# Nanobody substitutions against an EssD-like domain protein

The target is a type VII secretion system protein EssD-like domain-containing protein from an unclassified Flavobacterium.

Target sequence: MKKIFYFLFFLISVAMNAQNEPYDFSDLDTREKVISKAKTSSALQRNLLISEEFNGKDEFMNIVYITKEAAEKKLKIEERIIESLNQGKELSIQINPIYKGKSFVPEKIIIQISGDENFTEEILVW

Starting nanobody, numbered sequentially along the chain: EVQLVESGGGLVQTGGSLRLSCTASGSISIFSAMGWYRQVPGTQYELVAGILSNDKADYEDSVKGRFTISRDNAKNTLYLQMNSLKPEDTGMYYCAGLDPSGASTSWGQGTQVTVSS

Structure prediction before any mutation:
Amino acid sequence: MKKIFYFLFFLISVAMNAQNEPYDFSDLDTREKVISKAKTSSALQRNLLISEEFNGKDEFMNIVYITKEAAEKKLKIEERIIESLNQGKELSIQINPIYKGKSFVPEKIIIQISGDENFTEEILVW
Amino acid sequence: EVQLVESGGGLVQTGGSLRLSCTASGSISIFSAMGWYRQVPGTQYELVAGILSNDKADYEDSVKGRFTISRDNAKNTLYLQMNSLKPEDTGMYYCAGLDPSGASTSWGQGTQVTVSS
């Protein structure tokens, strides 16, 4: 049952990524514009930069708007980190949005892991 | 852990100005976002202004045009310039920053702003 569900979810994600259209969020230079774009389009969605699994709060400073593709990649990386923590590994976790120009949409999110594991993941948004 | 200390509050008449400062014990460039919150006792905290790492700012509607958030990374200080103050701006003002680890959102102890009619 769960294997079939994950397979169908994966197929939906791949189909959405197949659009390959470049995103340009440079004109979204106020929070109101970003929120409006997320309401009227599937291009952006609200995301907690620091997810609840890492004790992130649903509040202004922790909210980013990113693409569905970026949110899905972020979730997969976070699931890997959670698995390592559950195995008893000691990790320092850093999550940083990098902005481009005047936009309220990050260009990318950088996740840095150090300690018992050391790696950096770059999540391109636009 | 970076500690935040607010200052610059006080008593001011309607129409006056105050400049709040939030001085950090370390680099504020580590914060992906910083903000000023305010609270009247017995009420919920209200975001007044926020600033992102690219210096883009956003404001609560009632302060837009009157308040300006800014920061000086070299001095590790966040500012709130408050102009055209009104009695409804009275409250305890707190500085906050979002640490990249998310394990702690740093909050200062607050500074009191009182606007008399």
């Amino acid at each position: 049952m769960k294997k079939i569900f994950y397979f169908l979810f994966f197929l939906i994600s791949v189909a959405m990524n197949a659009q390959n259209e470049p995103y340009d969020f440079s004109d979204l230079d106020t929070r109101e514009k970003v929120i409006s774009k997320a309401k009227t389009s599937s291009a952006l969605q609200r995301n907690l930069l620091i997810s609840e699994e890492f004790n992130g709060k649903d509040e202004f400073m922790n909210i980013v708007y990113i693409t569905k593709e970026a949110a899905e990649k972020k979730l997969k990386i976070e699931e890997r980190i959670i698995e390592s923590l559950n195995q008893g590994k000691e990790l320092s976790i850093q999550i940083n949005p990098i902005y481009k120009g005047k936009s309220f949409v990050p260009e990318k999110i950088i996740i840095q892991i150090s300690g018992d594991e050391n790696f950096t993941e770059e999540i391109l948004v636009w | 852990e970076v500690q935040l200390v607010e200052s610059g509050g006080g008593l001011v008449q309607t129409g006056g100005s105050l400049r709040l400062s939030c001085t950090a014990s370390g680099s504020i460039s580590i914060f992906s976002a910083m903000g000023w919150y305010r609270q009247v006792p017995g009420t919920q905290y209200e975001l007044v202004a926020g600033i992102l790492s690219n210096d883009k700012a956003d404001y609560e509607d009632s302060v837009k045009g009157r308040f300006t958030i800014s920061r000086d990374n070299a001095k590790n200080t966040l500012y709130l310039q408050m102009n055209s103050l009104k009695p409804e701006d009275t409250g305890m003002y707190y500085c906050a920053g979002l640490d990249p680890s998310g394990a702690s959102t740093s909050w200062g102890q607050g500074t009191q702003v009182t606007v008399s009619s």

All structures and effects on binding are computational predictions, not measurements.

## P100V + S101T

P100V + S101T is predicted to give a better binder than the starting design. In CDR3, Val100 keeps proline's backbone hydrogen bond to target Ile95 and trades packing on Gln94 for Ile95, while Thr101 only grazes the target. Binder Ala103 gains contact with target Ile50. Valine's preference for extended backbone may suit this target strand, though neither substitution is tested alone. The pair becomes the baseline.

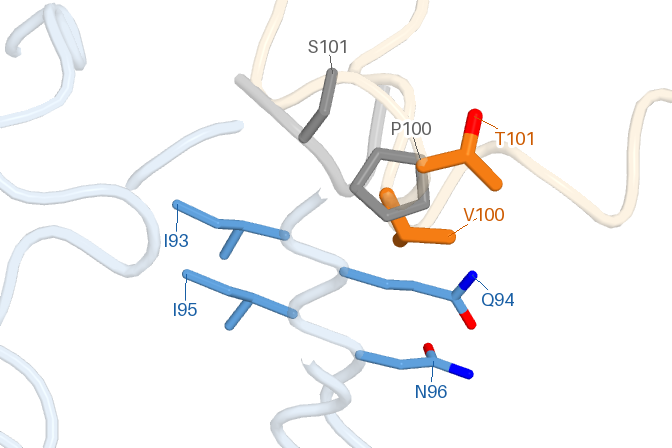
P100V + S101T near target Ile93, Gln94, Ile95 and Asn96, with old side chains gray, new ones orange and target residues blue. Each close-up shows one of several predicted models, with close polar atoms joined by dashes; only those that persist from model to model count as bonds in the text.

## A33L + K56Y

The A33L + K56Y variant looks like a much worse predicted binder than the baseline. In the baseline, CDR1 Ala33 rests on target Met61, and CDR2 Lys56 contacts target Asp29, Lys102 and Phe104. The variant cannot be placed reliably, so crowding by either bulkier side chain is only a guess. Both are dropped.

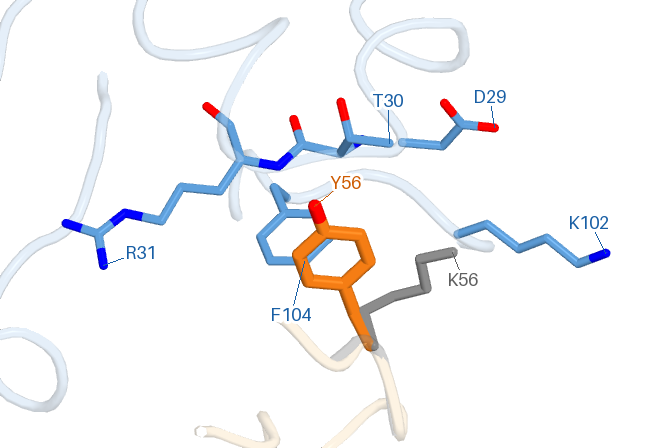
K56Y, laid onto the baseline pose, near target Asp29, Arg31, Lys102 and Phe104.

## D58H

Taken alone, the D58H variant is predicted to bind the target more tightly than the baseline. CDR2 Asp58 forms a salt bridge with target Arg31 in the starting design but merely packs against it in the baseline. His58 keeps that packing and adds target Phe60, suggesting that a ring serves better here than a negative charge. It is carried forward.

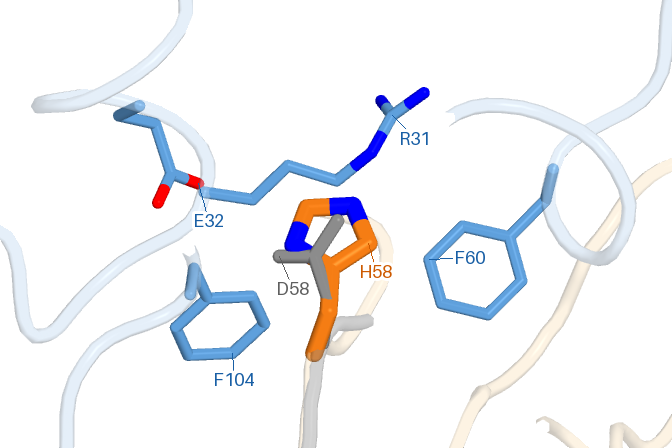
D58H near target Arg31, Glu32, Phe60 and Phe104.

## K56A + V100L

Following K56A + V100L, predicted binding is about unchanged. Ala56 gives up lysine's contacts with target Asp29 and Lys102, keeping only Phe104. Leu100 still touches target Asn96 but loses the packing and backbone hydrogen bond with Ile95. The contacts do not explain why these losses cost so little, and the baseline stands.

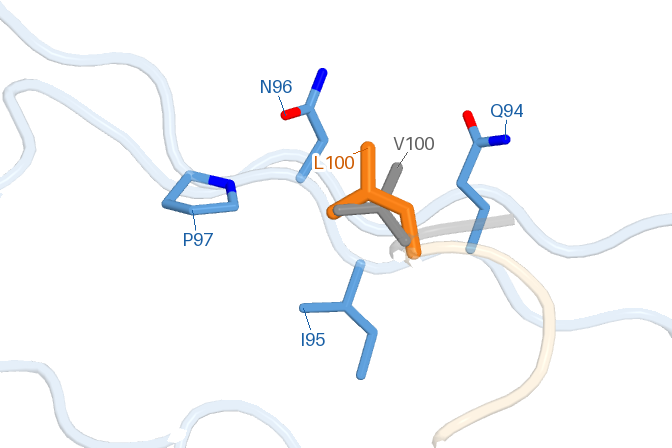
V100L near target Gln94, Ile95, Asn96 and Pro97.

## N54R + G102R

N54R + G102R is predicted to strengthen binding. CDR2 Asn54 packs on target Tyr99 and hydrogen-bonds to the backbone of Gly101 and Ser103, whereas Arg54 makes no lasting contact. Binder Lys56 takes over that loop, leaving target Asp29 to contact Tyr99 and Ser103 and bond to Gly101. In CDR3, Arg102 only brushes target Ile93. The source of the gain is unclear, and both substitutions join the baseline.

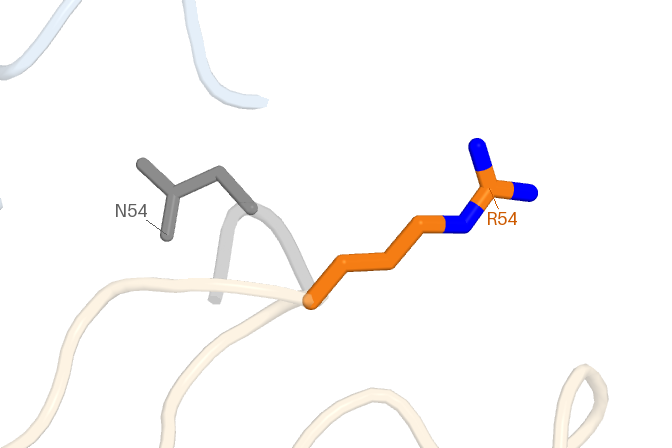
N54R, with the old binder laid onto the new pose and no target residue close enough to draw.

## H58R + L98I + S104T

Predicted binding with H58R + L98I + S104T worsens sharply. In the baseline, His58 lies against target Arg31 and Phe60, CDR3 Leu98 covers target Ile50 and Met61, and Ser104 skims Ile50. The variant has no dependable modelled position. Repulsion between Arg58 and target Arg31 is plausible, as is a poor fit for isoleucine's branching. None is kept.

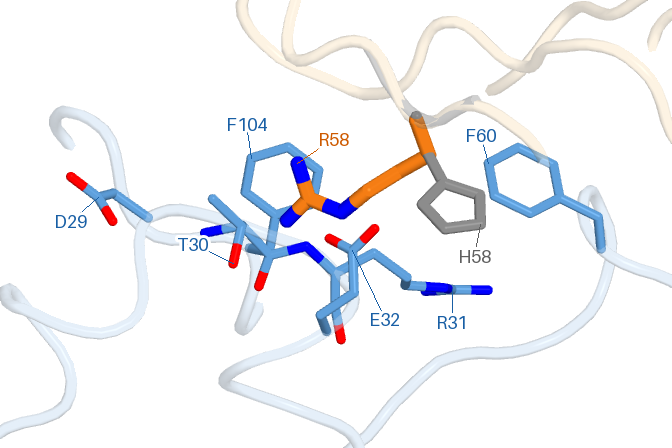
H58R, laid onto the baseline pose, near target Arg31, Glu32, Phe60 and Phe104.

## S29L

S29L is expected to leave binding on par with the baseline. Neither serine nor leucine at this CDR1 position stays in contact with the target, so the added hydrophobic surface presumably has nothing to cover. Ser29 stays.

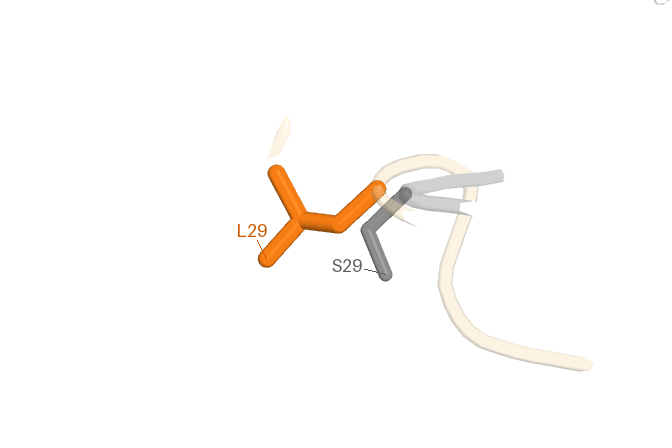
S29L, with no target residue close enough to draw.

## I30V + K56A + A57T

The I30V + K56A + A57T variant looks like a far weaker binder in the prediction. Binder position 30 is away from the target with either residue, and position 57 only grazes target Phe104. Ala56, however, loses lysine's hold on target Tyr99, Gly101, Lys102 and Ser103, making it the main suspect. The set is discarded.

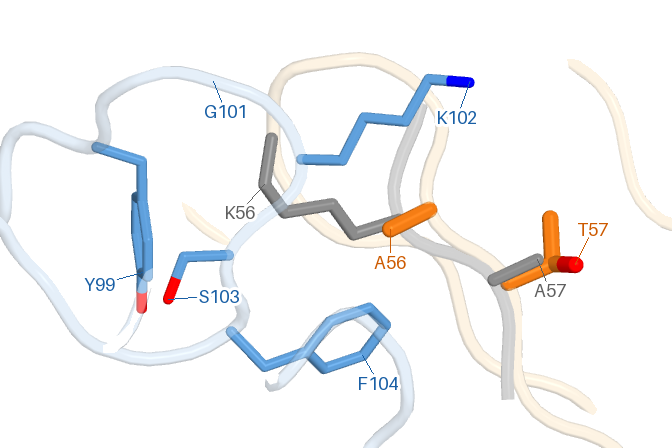
K56A + A57T near target Tyr99, Gly101, Lys102, Ser103 and Phe104.

## K56A

Taken alone, the K56A variant is expected to bind much less tightly than the baseline. Ala56 again retains only target Phe104, so this loss could account for the previous result. The earlier tolerance of Ala56 came with Asn54 present. With Arg54 instead, Lys56 appears to be the main anchor on the target loop, and it stays.

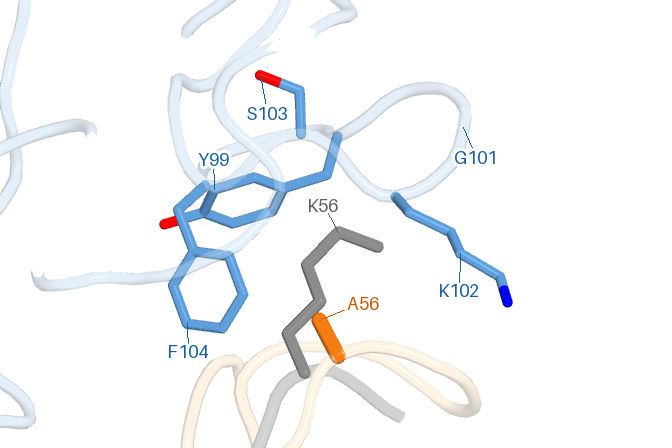
K56A near target Tyr99, Gly101, Lys102, Ser103 and Phe104.

## G50F

Following G50F, the complex shows impaired predicted binding. CDR2 Gly50 lightly touches target Phe60, while the new ring reaches target Arg31 and Met61. Binder Leu52 and His58 both lose Phe60, and Ala96 loses Met61. The ring seems to wedge apart surfaces that already fit, so glycine is retained.

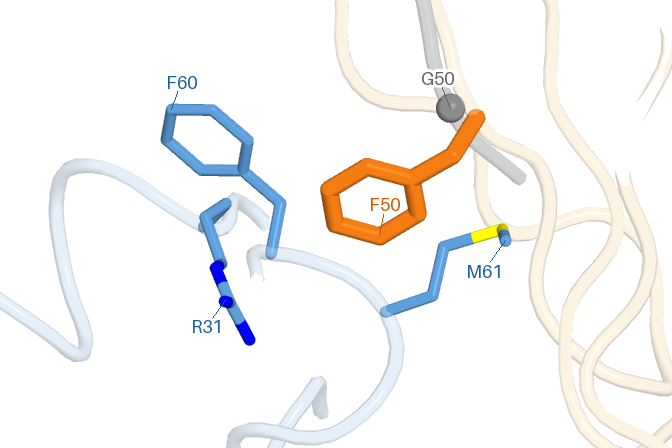
G50F near target Arg31, Phe60 and Met61.

## R54N + A57T

R54N + A57T leaves predicted binding about unchanged. Asn54 recovers target Tyr99 and the backbone bonds to Gly101 and Ser103, while Lys56 surrenders those contacts and returns to target Asp29. Thr57 barely reaches target Phe104, and framework Tyr37 gains a bond to the target Phe60 backbone. Asn54 and Lys56 look like alternative anchors for one loop. The baseline is unaltered.

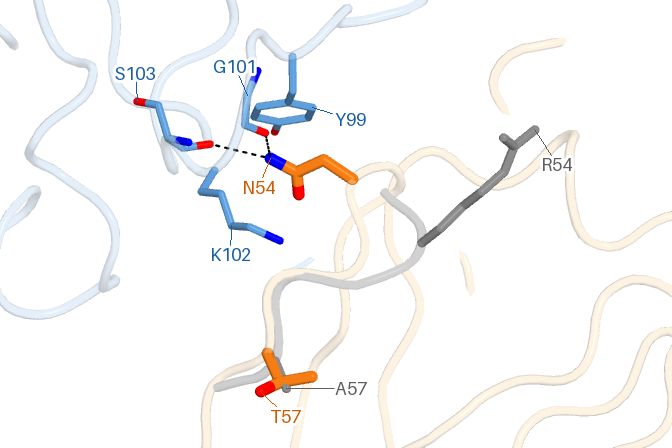
R54N + A57T, with the old binder laid onto the new pose, near target Tyr99, Gly101, Lys102 and Ser103.

## A33D + I51T

Predicted binding with A33D + I51T falls steeply. Asp33 still meets target Met61, but puts a charge against a nonpolar side chain, a likely penalty. CDR2 Thr51 loses isoleucine's faint contact with target Phe60. Binder Ser32 also lets go of target Pro97, and Lys56 of Tyr99 and Gly101. Either substitution could be responsible, and neither is kept.

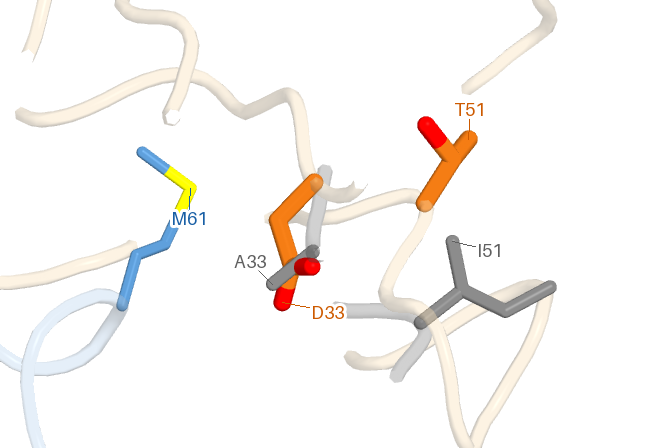
A33D + I51T near target Met61.

## L52W + H58Y + A103W

L52W + H58Y + A103W is predicted to make a far poorer binder than the baseline. CDR2 Trp52 exchanges target Phe104 for Arg31, and Tyr58 adds target Glu32. Trp103 extends beyond target Ile50 to Phe54 and Ile93, while Val100 loses target Asn96. Despite the extra contacts, three larger rings may be more than the interface can accommodate. All are dropped.

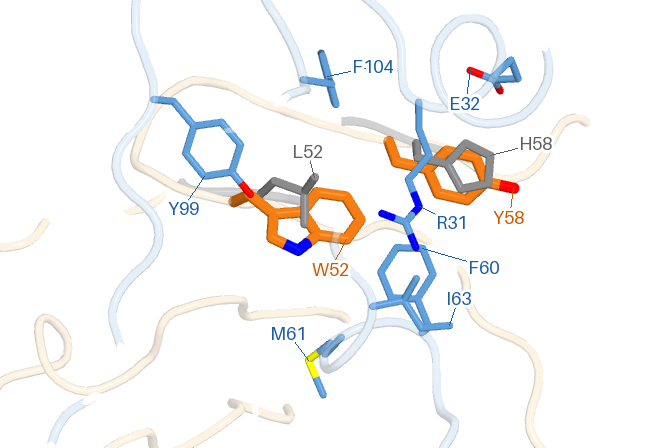
L52W + H58Y near target Arg31, Glu32, Phe60, Tyr99 and Phe104.

## S104F

The S104F variant is modelled as a much worse binder than the baseline. Serine and phenylalanine at this CDR3 position both barely reach target Ile50, so the contacts offer no explanation. Ser104 remains.

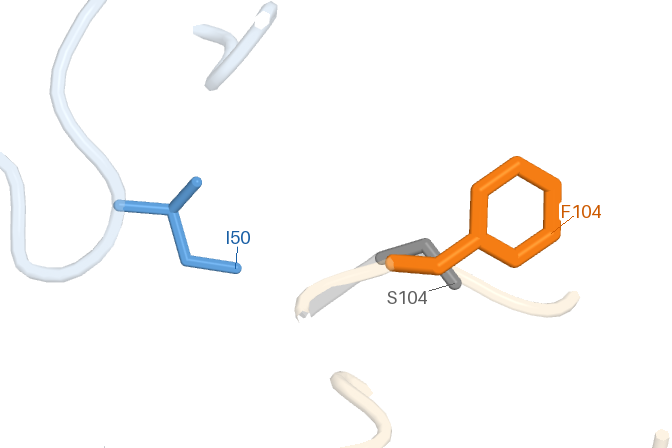
S104F near target Ile50.

## R54N + K56A + A57T

The R54N + K56A + A57T variant is predicted to bind more tightly than the baseline. Asn54 regains target Tyr99, Gly101 and Ser103 and adds a backbone hydrogen bond to Lys102. Ala56 keeps only target Phe104, which Thr57 skims. His58 now also reaches Phe104, Leu98 gains target Leu49, and Tyr37 bonds to the target Phe60 backbone.

Only K56A separates this from the neutral R54N + A57T variant. Shortening lysine therefore appears helpful in this setting, perhaps by letting Asn54 settle against the loop. All three enter the baseline.

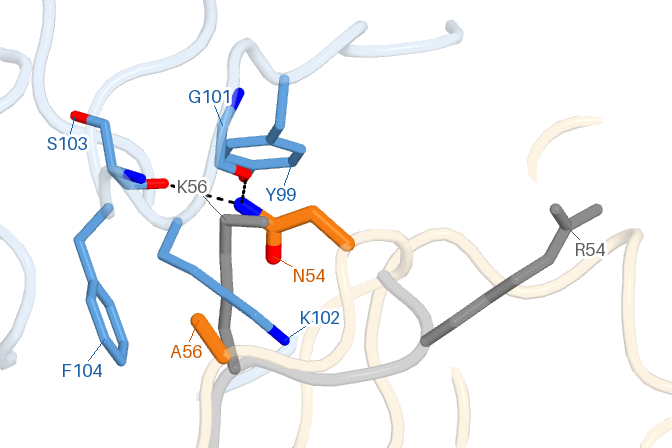
R54N + K56A near target Tyr99, Gly101, Lys102, Ser103 and Phe104.

## S32F + L98H + A103W

Following S32F + L98H + A103W, predicted binding is severely impaired. CDR1 Phe32 adds target Leu49 to its contact with Pro97. His98 loses Leu49 and replaces packing on target Met61 with a backbone bond, while Trp103 spreads across target Ile50, Phe54, Ile93 and Ile95.

Meanwhile, Tyr37 and Val100 lose their hydrogen bonds to the target backbone, and framework Trp107 loses packing on target Glu59. The added bulk may displace these anchors, and histidine may be too polar for leucine's site. None is kept.

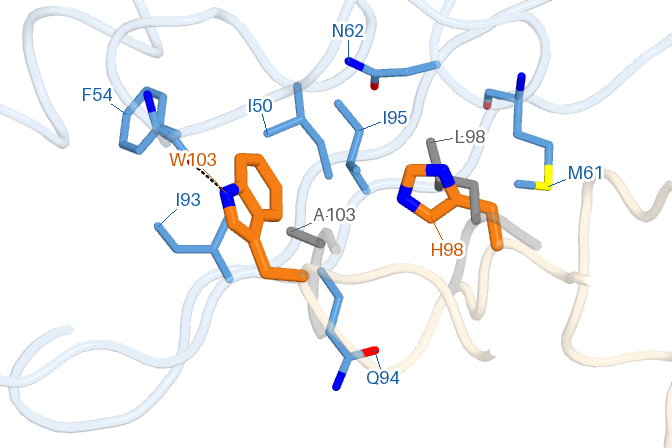
L98H + A103W near target Ile50, Phe54, Met61, Asn62, Ile93 and Ile95.

## S53M + N54T

S53M + N54T is predicted to weaken binding. CDR2 Met53 grazes only target Pro97, where serine also grazes Tyr99. Thr54 retains target Tyr99 and the backbone bond to Lys102 but loses the bonds to Gly101 and Ser103, and Leu52 loses target Phe60. Threonine probably cannot replace asparagine's amide, with no Lys56 to compensate. The baseline stands.

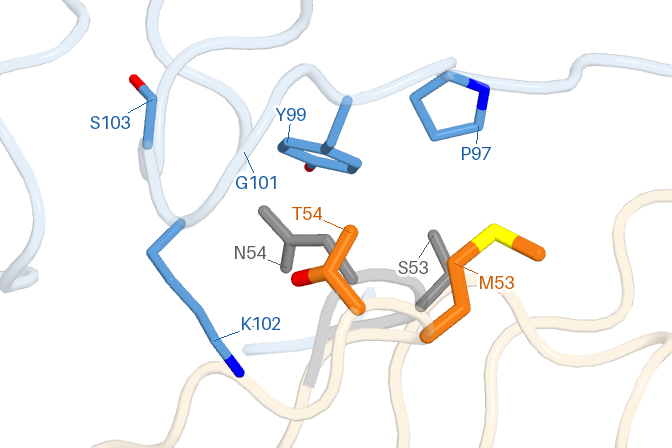
S53M + N54T near target Pro97, Tyr99, Gly101, Lys102 and Ser103.

## N54V + T105P

Predicted binding with N54V + T105P worsens greatly. Val54 keeps target Tyr99 but loses every hydrogen bond to the loop. CDR3 Pro105 loses threonine's bond to target Glu59 and only brushes Met61. Tyr37 loses its bond to target Phe60, and Leu98 loses target Leu49 and Asn62. Both substitutions remove polar anchors, so either may contribute, and both are dropped.

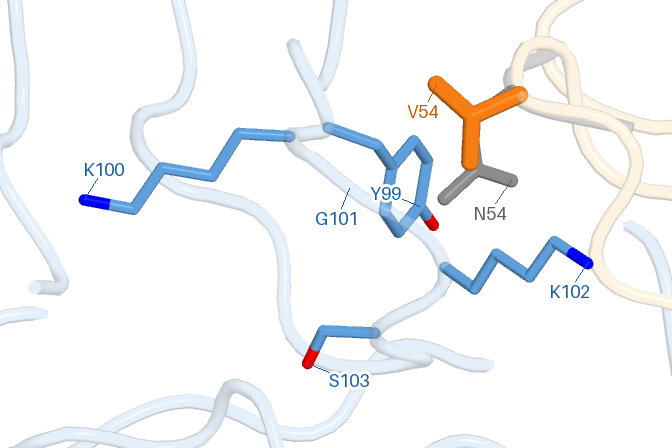
N54V near target Tyr99, Lys100, Gly101, Lys102 and Ser103.

## The resulting design and the target's preferences

The best design carries K56A + A57T + D58H + P100V + S101T + G102R. It has a confidently modelled interface and is predicted to bind far better than the starting nanobody.

Final sequence: EVQLVESGGGLVQTGGSLRLSCTASGSISIFSAMGWYRQVPGTQYELVAGILSNDATHYEDSVKGRFTISRDNAKNTLYLQMNSLKPEDTGMYYCAGLDVTRASTSWGQGTQVTVSS

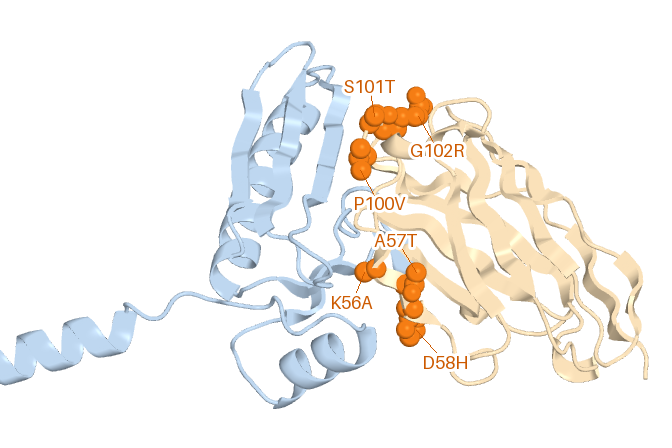
The final complex, with the target pale blue, the binder pale orange and side chains that differ from the start as orange spheres.

The predictions favor a close, mostly nonpolar fit around target Phe60 and Met61, supplied by binder Ala33, Tyr37, Leu47, Leu52, Ala96 and Leu98, with Gly50 leaving room. Histidine is preferred to aspartate at binder position 58, between target Arg31, Phe60 and Phe104.

They also favor a hydrogen-bonding anchor on the target loop from Tyr99 to Phe104. Asn54 beside a small Ala56 fares best, while Lys56 can serve when position 54 is arginine. The best design further holds target Ile95 through the Val100 backbone, Glu59 through Thr105 and Trp107, and Glu32 through a salt bridge from Lys64.

The predictions argue against leaving that loop unanchored and against phenylalanine at binder positions 50 or 104. Less certainly, since these come only in combinations, they disfavor larger or charged residues at 33, replacing Leu98, and tryptophan at 103. Bulk that adds contacts while displacing existing ones consistently fares poorly.